# Reading a nanobody interface, one mutation at a time

The target is an FBD domain-containing protein from the plant Brassica cretica, possibly shown here as a single domain of a longer chain.

Target sequence: MSHLEIFEWRHYNGTDQEREAAKYILGNASCLKKASFYSKSARKRDILKELESVARGSKTCMLVFE

The binder is a nanobody, a single antibody domain that grips mainly with three loops, CDR1 to CDR3. Numbering is sequential along each chain shown.

Starting nanobody: QVQLQESGGGLVQAGGSLRLSCAASRSDFRILIANWYRQPPGMQRELVATIPSDGTTFYADSVKGRFTISRDRARNTVYLQMNSLKPEDTGVYYCNALLRNLLTGYAEMYWGQGTQVTVSS

Predicted starting complex, target first:
């Protein structure tokens, strides 16, 4: 994780398991420049809010949600 | 086409041990974060242990000190060593993991099919 600069997650649905994994990655990837989450969920707006609230180990990380 | 495959379940006497394995079916996928869940008879699936890519493992209180999650990076495999087994540990054990496709760079969460663990008294 400490060397990861680009991270992309396909079919992110925001389940409890997925949210915990996302929290771990965003919080511990200190070199991360971009994190992309792709979602087809009907809950996309809620999922985006949840992701935006996650603490980031990299303050310059760009969060992309599509 | 990638799958998570659990193995190592079975019937064991109380106090005994089992080691569960979870592997990705394709070498071009890397296990990043893996979880073991279990579903006791008639109950909801519950988290047992988590191994992150690096950092601290996590254990449910009910298994601390008895179960150990580990990984073999060369075999791309995650293990759950279960010692001092009790009848209440009976259930279907599921591997759940975030896999990164090394060719495309994308990650996605997968579930295995489950492996039965039965602990008799």

The nanobody covers two neighboring features of the target. One is a strand, Ile6 to Trp9, that runs into a loop holding Arg10 and His11. The other is a helix that presents Gln17, Glu18, Ala21, Tyr24 and Ile25. CDR3 lies along the strand, where the binder's Ala107 pairs backbone to backbone with Glu8 and Arg10. CDR1 and CDR2 sit over the helix.

No laboratory measurements are used here: the structures and the effects on binding are all computational predictions. Each trial changes two binder residues in the current lead, the best design so far.

## CDR3 at the strand, CDR1 at the helix

What happens when two CDR3 residues change together, Gly105 to Trp and Glu108 to Asp? Computed binding goes down, so the starting design remains the current lead. Gly105 only grazes the target's Glu8, while Glu108 hydrogen-bonds to His11 and packs against it. The mutant's pose is too uncertain to show what replaces these contacts. Trp is far bulkier than Gly, so crowding is a possible cause, but the pair is not separated.

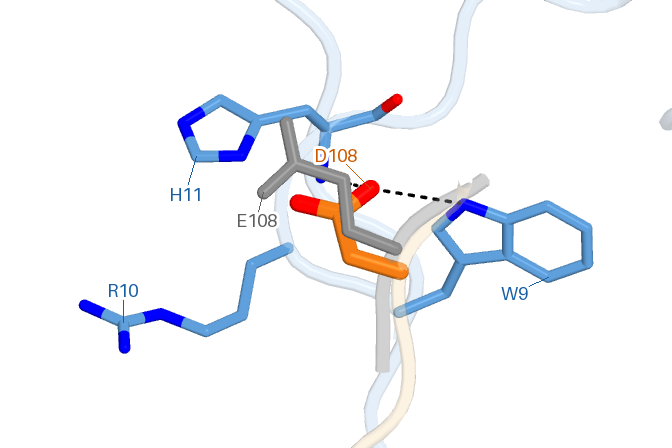
Glu108 (gray) becomes Asp (orange) near the target's Trp9, Arg10 and His11 (blue). These views use one predicted model apiece and draw its polar contacts as dashes; the text follows the consensus of the predictions, so the two can differ.

Can CDR1 take a larger hydrophobic residue, Ile33 to Phe, alongside Phe58 to Tyr at the edge of CDR2? This pair also ranks worse than the current lead. Ile33 nestles against Ala21, Tyr24 and Ile25 on the target helix, whereas Phe58 has no steady target contact. Neither new side chain is placed reliably, and the contacts leave the drop unexplained.

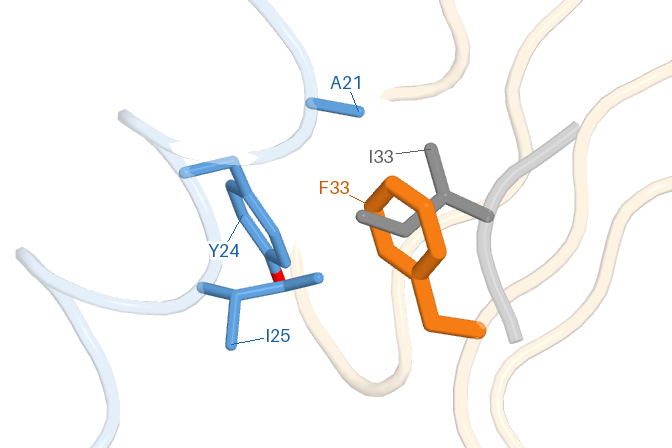
Ile33 to Phe, with the target's Ala21, Tyr24 and Ile25.

Does Ile33 to Phe fare differently when its partner is Leu103 to Ile in CDR3? Again the computed binding falls, and neither mutation is kept. Leu103 has no steady contact to lose, and Ile is an equally greasy side chain with a different shape. With no trustworthy pose for the variant, the cause stays open.

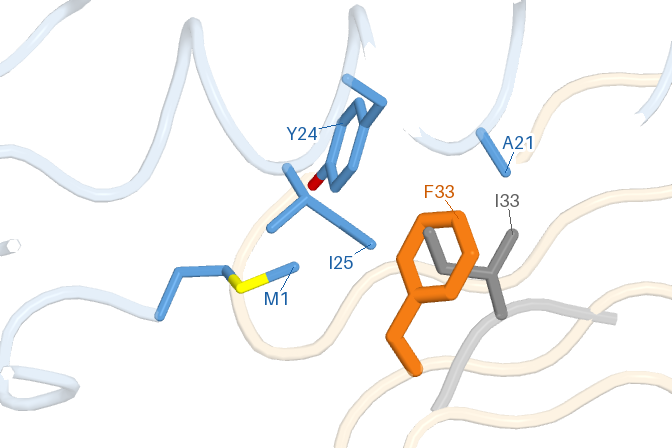
Ile33 to Phe, with the target's Met1, Ala21, Tyr24 and Ile25.

## CDR3 beside Arg10 and His11

What if CDR3 carries two Asp residues, through Thr104 to Asp and Glu108 to Asp? This design ranks better and becomes the current lead, with both mutations carried forward. Thr104 had no steady target contact; Asp104 forms a salt bridge with Arg10. Asp108 keeps the hydrogen bond and packing that Glu108 had with His11, and its side chain adds a hydrogen bond to His11's backbone. Elsewhere, the binder's Leu98 gains contact with Ile25, while Asp54 loses a backbone hydrogen bond to Tyr24. Placing negative charge near the positive Arg10 probably helps, though the trial cannot divide the credit.

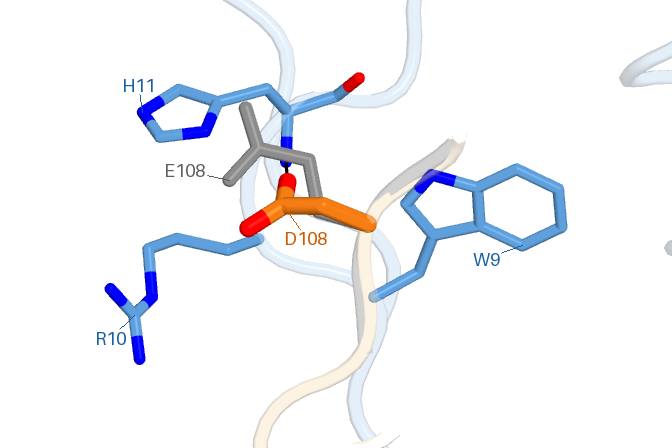
Glu108 to Asp, with the target's Trp9, Arg10 and His11.

In this new lead, how do Ile33 to Phe and Gly105 to Trp behave together? Computed binding drops sharply, and the lead stands. Ile33 still sits against Ala21, Tyr24 and Ile25, and Gly105 still does little more than brush Glu8. The variant has no dependable pose, so its contacts cannot be compared. Two size increases at once may be hard to accommodate, but that is only an inference.

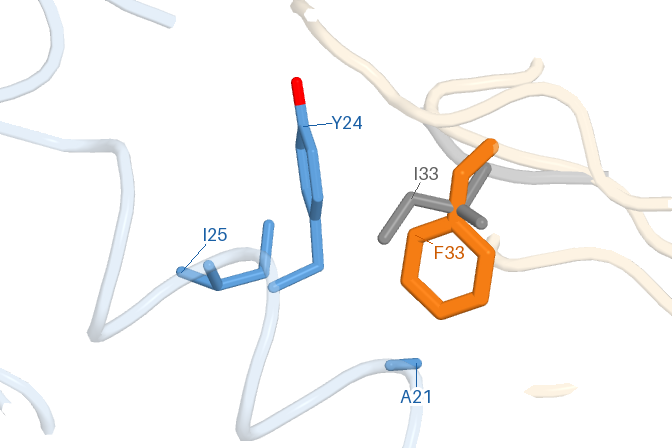
Ile33 to Phe laid onto the earlier design's pose, with the target's Ala21, Tyr24 and Ile25.

Would two aromatic residues in CDR3, Arg100 to Tyr and Gly105 to Trp, make better use of the strand? The pair ranks worse, even though both residues gain contacts. Arg100 merely skims Leu4 and Ile6; Tyr100 packs against Leu4 and hydrogen-bonds through its side chain to Ile6's backbone, while Trp105 covers Ile6. The binder's Tyr37 also gains a hydrogen bond to Gln17, and Asp54 regains its backbone bond to Tyr24. In exchange, Asp104 loses its salt bridge with Arg10, and Met109 and Trp111 lose their packing against Gln17. The lost charge pairing may outweigh the added aromatic contact.

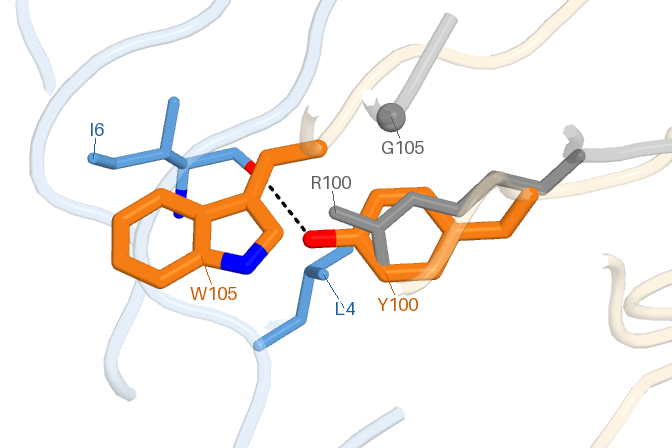
Arg100 to Tyr and Gly105 to Trp, with the target's Leu4 and Ile6.

Can the strand-facing part of CDR3 be made more aliphatic, with Tyr106 to Val and Ala107 to Val? Computed binding goes down, and the lead is unchanged. Tyr106 hydrogen-bonds to Glu8 and packs against Glu8, Arg10 and Tyr38; Val106 keeps only the packing with Glu8 and Arg10. Val107 preserves the backbone pairing with Glu8 and Arg10 and the contact with Phe7, and adds Trp9. Away from these positions, Asp54 gains a backbone bond to Tyr24, but Leu98 loses Phe7 and Asp104 loses its salt bridge. Val has no hydroxyl with which to replace Tyr's hydrogen bond, a likely part of the cost.

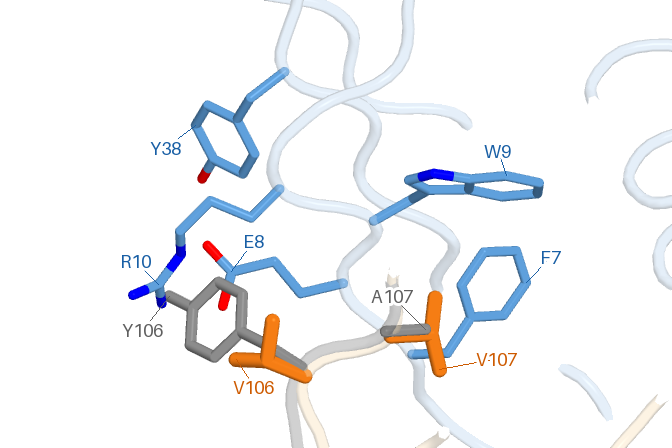
Tyr106 to Val and Ala107 to Val, with the target's Phe7, Glu8, Trp9, Arg10 and Tyr38.

## Polar anchors and the helix contact

How much rests on two acidic residues, tested by Asp54 to Gly in CDR2 and Asp108 to Glu in CDR3? The double mutant ranks far worse. In the lead, Asp54 hydrogen-bonds to Tyr24, and Asp108 packs against His11 while bonding to both its side chain and its backbone. The variant's own contacts are not resolved with any confidence. Gly has no side chain to reach Tyr24, which may contribute, but the longer Glu108 could matter as well.

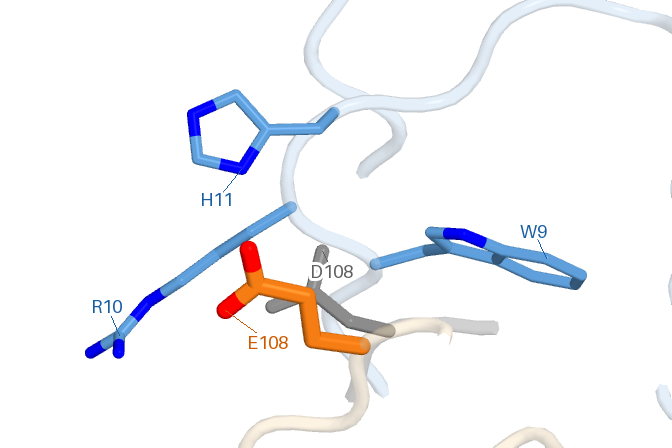
Asp108 to Glu, with the target's Trp9, Arg10 and His11.

What if CDR1 presents a charge and CDR3 a rigid residue, through Ile33 to Arg and Gly105 to Pro? Computed binding falls steeply, leaving the lead in place. Ile33 packs against Ala21, Tyr24 and Ile25, while Gly105 has only slight contact with Glu8. The model does not settle on a reliable position for either replacement. A positive charge is probably a poor match for the hydrophobic contact that Ile33 makes, though Pro105 may share the blame.

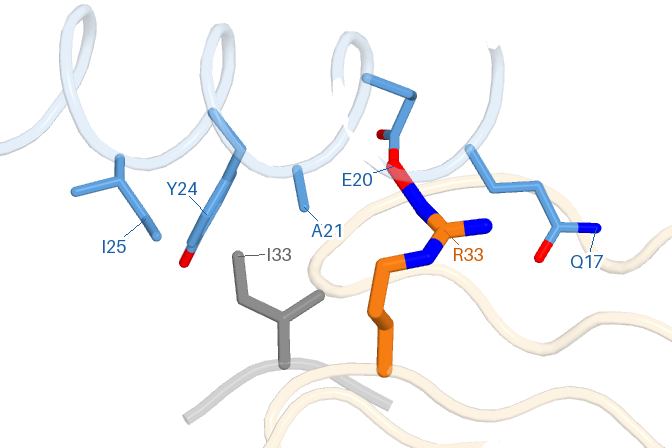
Ile33 to Arg, with the target's Gln17, Glu20, Ala21, Tyr24 and Ile25.

Do small adjustments suit CDR3 better, with Ala107 to Ser and Asp108 to Glu? They do not: the pair ranks worse. Ala107 rests against Phe7 and holds the backbone pairing with Glu8 and Arg10, next to Asp108 and its bonds to His11. What happens to those contacts is unclear, because the variant's pose is uncertain. Ser puts a polar hydroxyl where Ala met the aromatic Phe7, a plausible but unproven drawback.

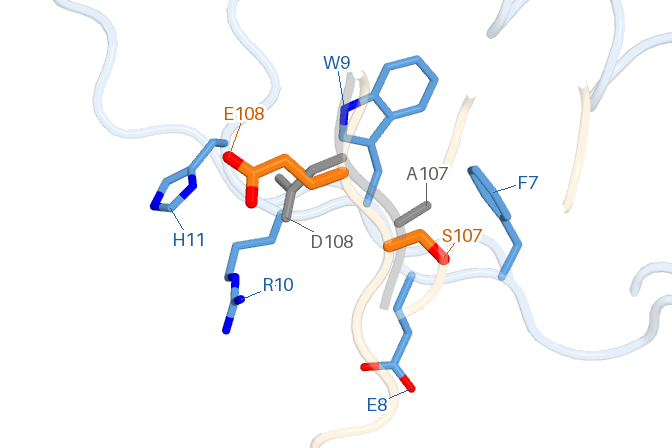
Ala107 to Ser and Asp108 to Glu, with the target's Phe7, Glu8, Trp9, Arg10 and His11.

Is a slightly smaller residue enough over the helix, with Ile33 to Val in CDR1 and Arg100 to Tyr in CDR3? The computed binding is far lower, and neither change is adopted. Ile33 makes the packing contacts with Ala21, Tyr24 and Ile25, while Arg100 makes only marginal ones with Leu4 and Ile6. No firm pose shows what the mutants do instead. Val is smaller than Ile and may fill the space against the helix less well, but Tyr100 changes too.

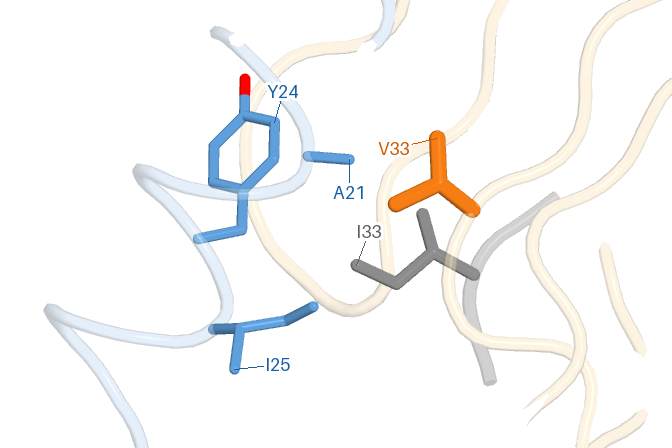
Ile33 to Val, with the target's Ala21, Tyr24 and Ile25.

Can neutral amides stand in for acids, with Asp54 to Gln in CDR2 and Asp104 to Asn in CDR3? This version ranks far worse than the lead. Asp54 supplies a hydrogen bond to Tyr24, and Asp104 a salt bridge to Arg10. The replacements cannot be placed with confidence. Asn is close to Asp in size but carries no charge, so it cannot form that salt bridge; this probably hurts, although Gln54 may also play a part.

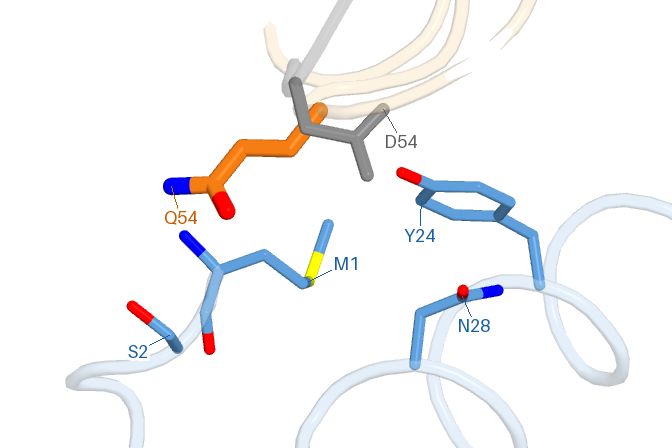
Asp54 to Gln laid onto the earlier design's pose, with the target's Met1, Ser2, Tyr24 and Asn28.

## CDR1 over the helix

What does Ile33 to Phe do when it is paired with Thr56 to Ser in CDR2? Computed binding goes up by a large margin, and both mutations enter the current lead beside Asp104 and Asp108. Phe33 packs against Glu20, Ala21 and Tyr24, giving up Ile25, which the binder's Leu32 now touches. Asn35 gains a hydrogen bond and packing with Gln17. There are losses too: Tyr37's packing with Gln17, Asp54's hydrogen bond to Tyr24 and Asp104's salt bridge with Arg10. Residue 56 has no steady target contact before or after. The larger aromatic ring may suit the surface around Tyr24, but Phe33 ranked worse with other partners, so its benefit appears to depend on context.

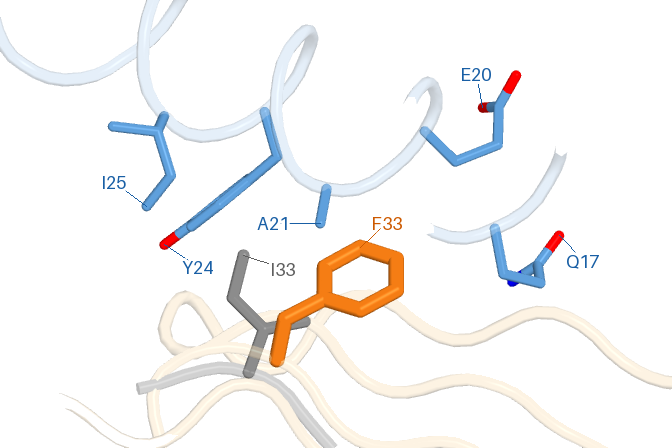
Ile33 to Phe, with the target's Gln17, Glu20, Ala21, Tyr24 and Ile25.

## The Gly105 position at the strand

How does this lead respond to Phe58 to Tyr and Gly105 to Trp? It ranks far worse with them, so both are dropped. Phe58 has no steady contact with the target, and Gly105 has only a faint one with Glu8. The variant's pose is not dependable, and the existing contacts do not explain so large a fall.

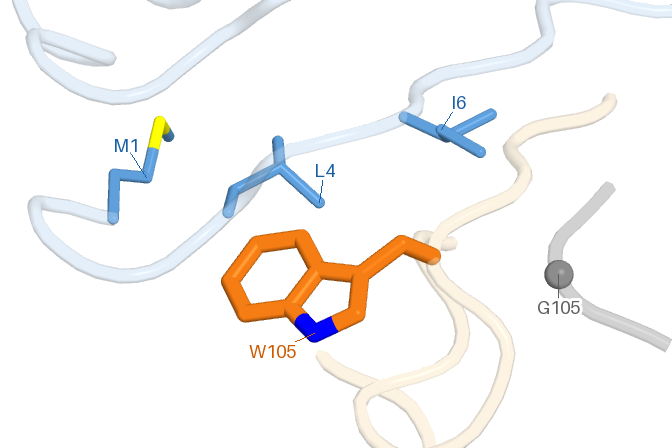
Gly105 to Trp, with the target's Met1, Leu4 and Ile6.

Does Trp105 do better beside a mutation in CDR1, Arg30 to Ser? Computed binding again drops a long way. Trp105 does find contacts here, packing against Ile6 and Glu8 and pairing backbone to backbone with Glu8. Arg100 also reaches Leu4, and Tyr37 and Trp111 pack against Gln17. But Asn35 loses its hydrogen bond and packing with Gln17, and Leu47 loses its packing there. Residue 30 has no steady contact in either form. Losing the polar bond to Gln17 may cost more than the new packing returns.

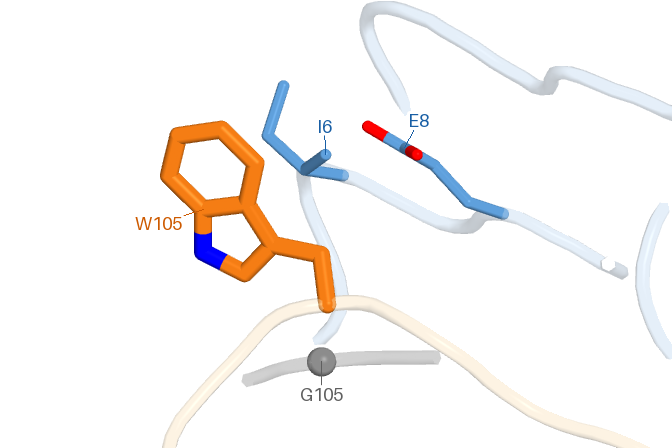
Gly105 to Trp, with the target's Ile6 and Glu8.

And if Gly105 to Trp is joined by Leu103 to Ile, its near neighbor in CDR3? The result is again far worse, and the lead holds. Residue 103 stays without steady contact, and Trp105 only skirts Ile6, Phe7 and Glu8. A large side chain that gains so little contact is probably a poor trade for Gly.

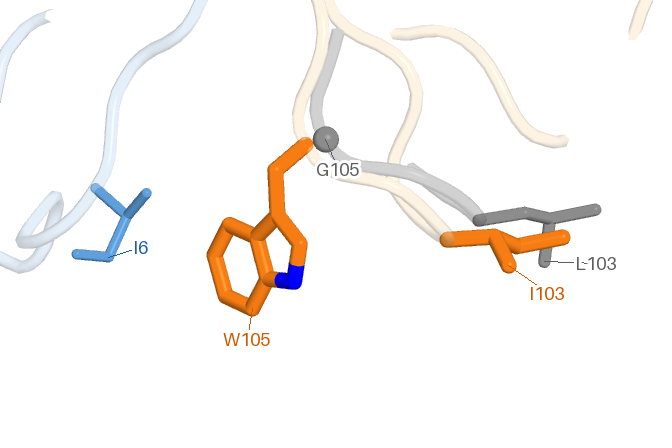
Leu103 to Ile and Gly105 to Trp, with the target's Ile6.

## CDR2 beside Tyr24

Can CDR2 spread further over the helix, with Ser53 to Phe, while Ala107 to Val changes CDR3? The pair ranks worse, despite much new contact. Ser53 hydrogen-bonds to Tyr24 and packs against it; Phe53 packs against Met1, Tyr24, Ile25, Asn28 and Ala29. Val107 keeps Ala's contacts and adds Trp9. Asp54 and Ser56 gain hydrogen bonds to Tyr24, and Phe58 packs there. Meanwhile Leu32 loses Ile25, Phe33 loses Glu20, and Asn35 loses its hydrogen bond to Gln17. Those CDR1 losses may offset the gains, though the trial cannot say which mutation causes them.

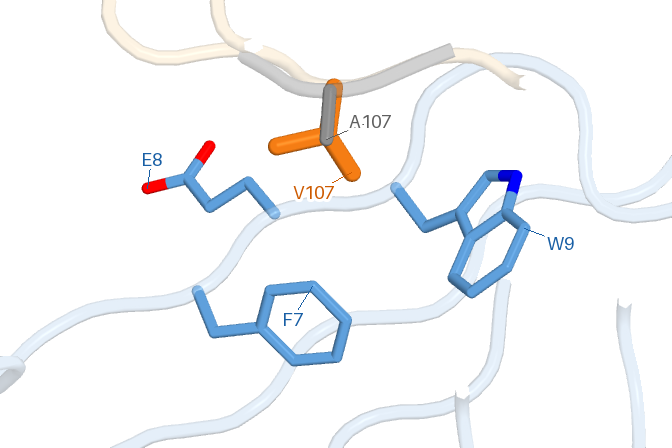
Ala107 to Val, with the target's Phe7, Glu8 and Trp9.

The best design overall is therefore the one with Ile33 to Phe, Thr56 to Ser, Thr104 to Asp and Glu108 to Asp. It ranks far better than the start, with moderate confidence in its predicted interface.

Final nanobody: QVQLQESGGGLVQAGGSLRLSCAASRSDFRILFANWYRQPPGMQRELVATIPSDGSTFYADSVKGRFTISRDRARNTVYLQMNSLKPEDTGVYYCNALLRNLLDGYADMYWGQGTQVTVSS

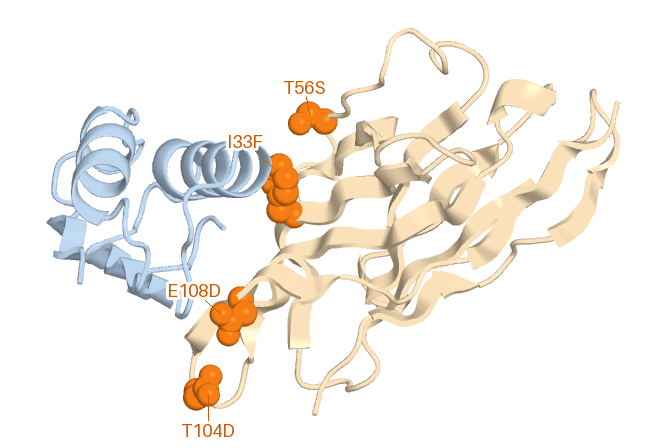
The whole final complex, with the target in pale blue, the binder in pale orange and the side chains that differ from the start as orange spheres.

## What this target wants from a binder

Over the helix, the predictions favor a sizeable hydrophobic side chain at binder position 33. Phe is best so far, but only alongside Ser56; Val and Arg both rank far worse, each with a partner mutation. Nearby, Asn35 offers a polar partner for Gln17, and Ser53 and Asp54 do the same for Tyr24. Replacing Ser53 or Asp54 lowers the ranking every time, though never in isolation.

Beside Arg10 and His11, CDR3 does best with acidic residues. Asp108 suits this spot: in the final model it forms a salt bridge with Arg10 and hydrogen bonds with His11, and both returns to Glu rank worse in combination. Asp104 arrives in the same improvement, but its own salt bridge is absent from the final model, so its share is uncertain.

Along the strand, the predictions favor Tyr106 and a small Ala107, whose backbone pairs with Glu8 and Arg10. Leu98 and Met109 supply hydrophobic contact with Trp9, though neither is tested. Gly105 is best left alone: Trp ranks worse with every partner tried, and Pro fares no better in its one trial.

The broader caution is that added contact is not enough. Bulky residues can gain packing and still rank worse when polar contacts elsewhere disappear, so a mutation is best judged by what the whole interface keeps.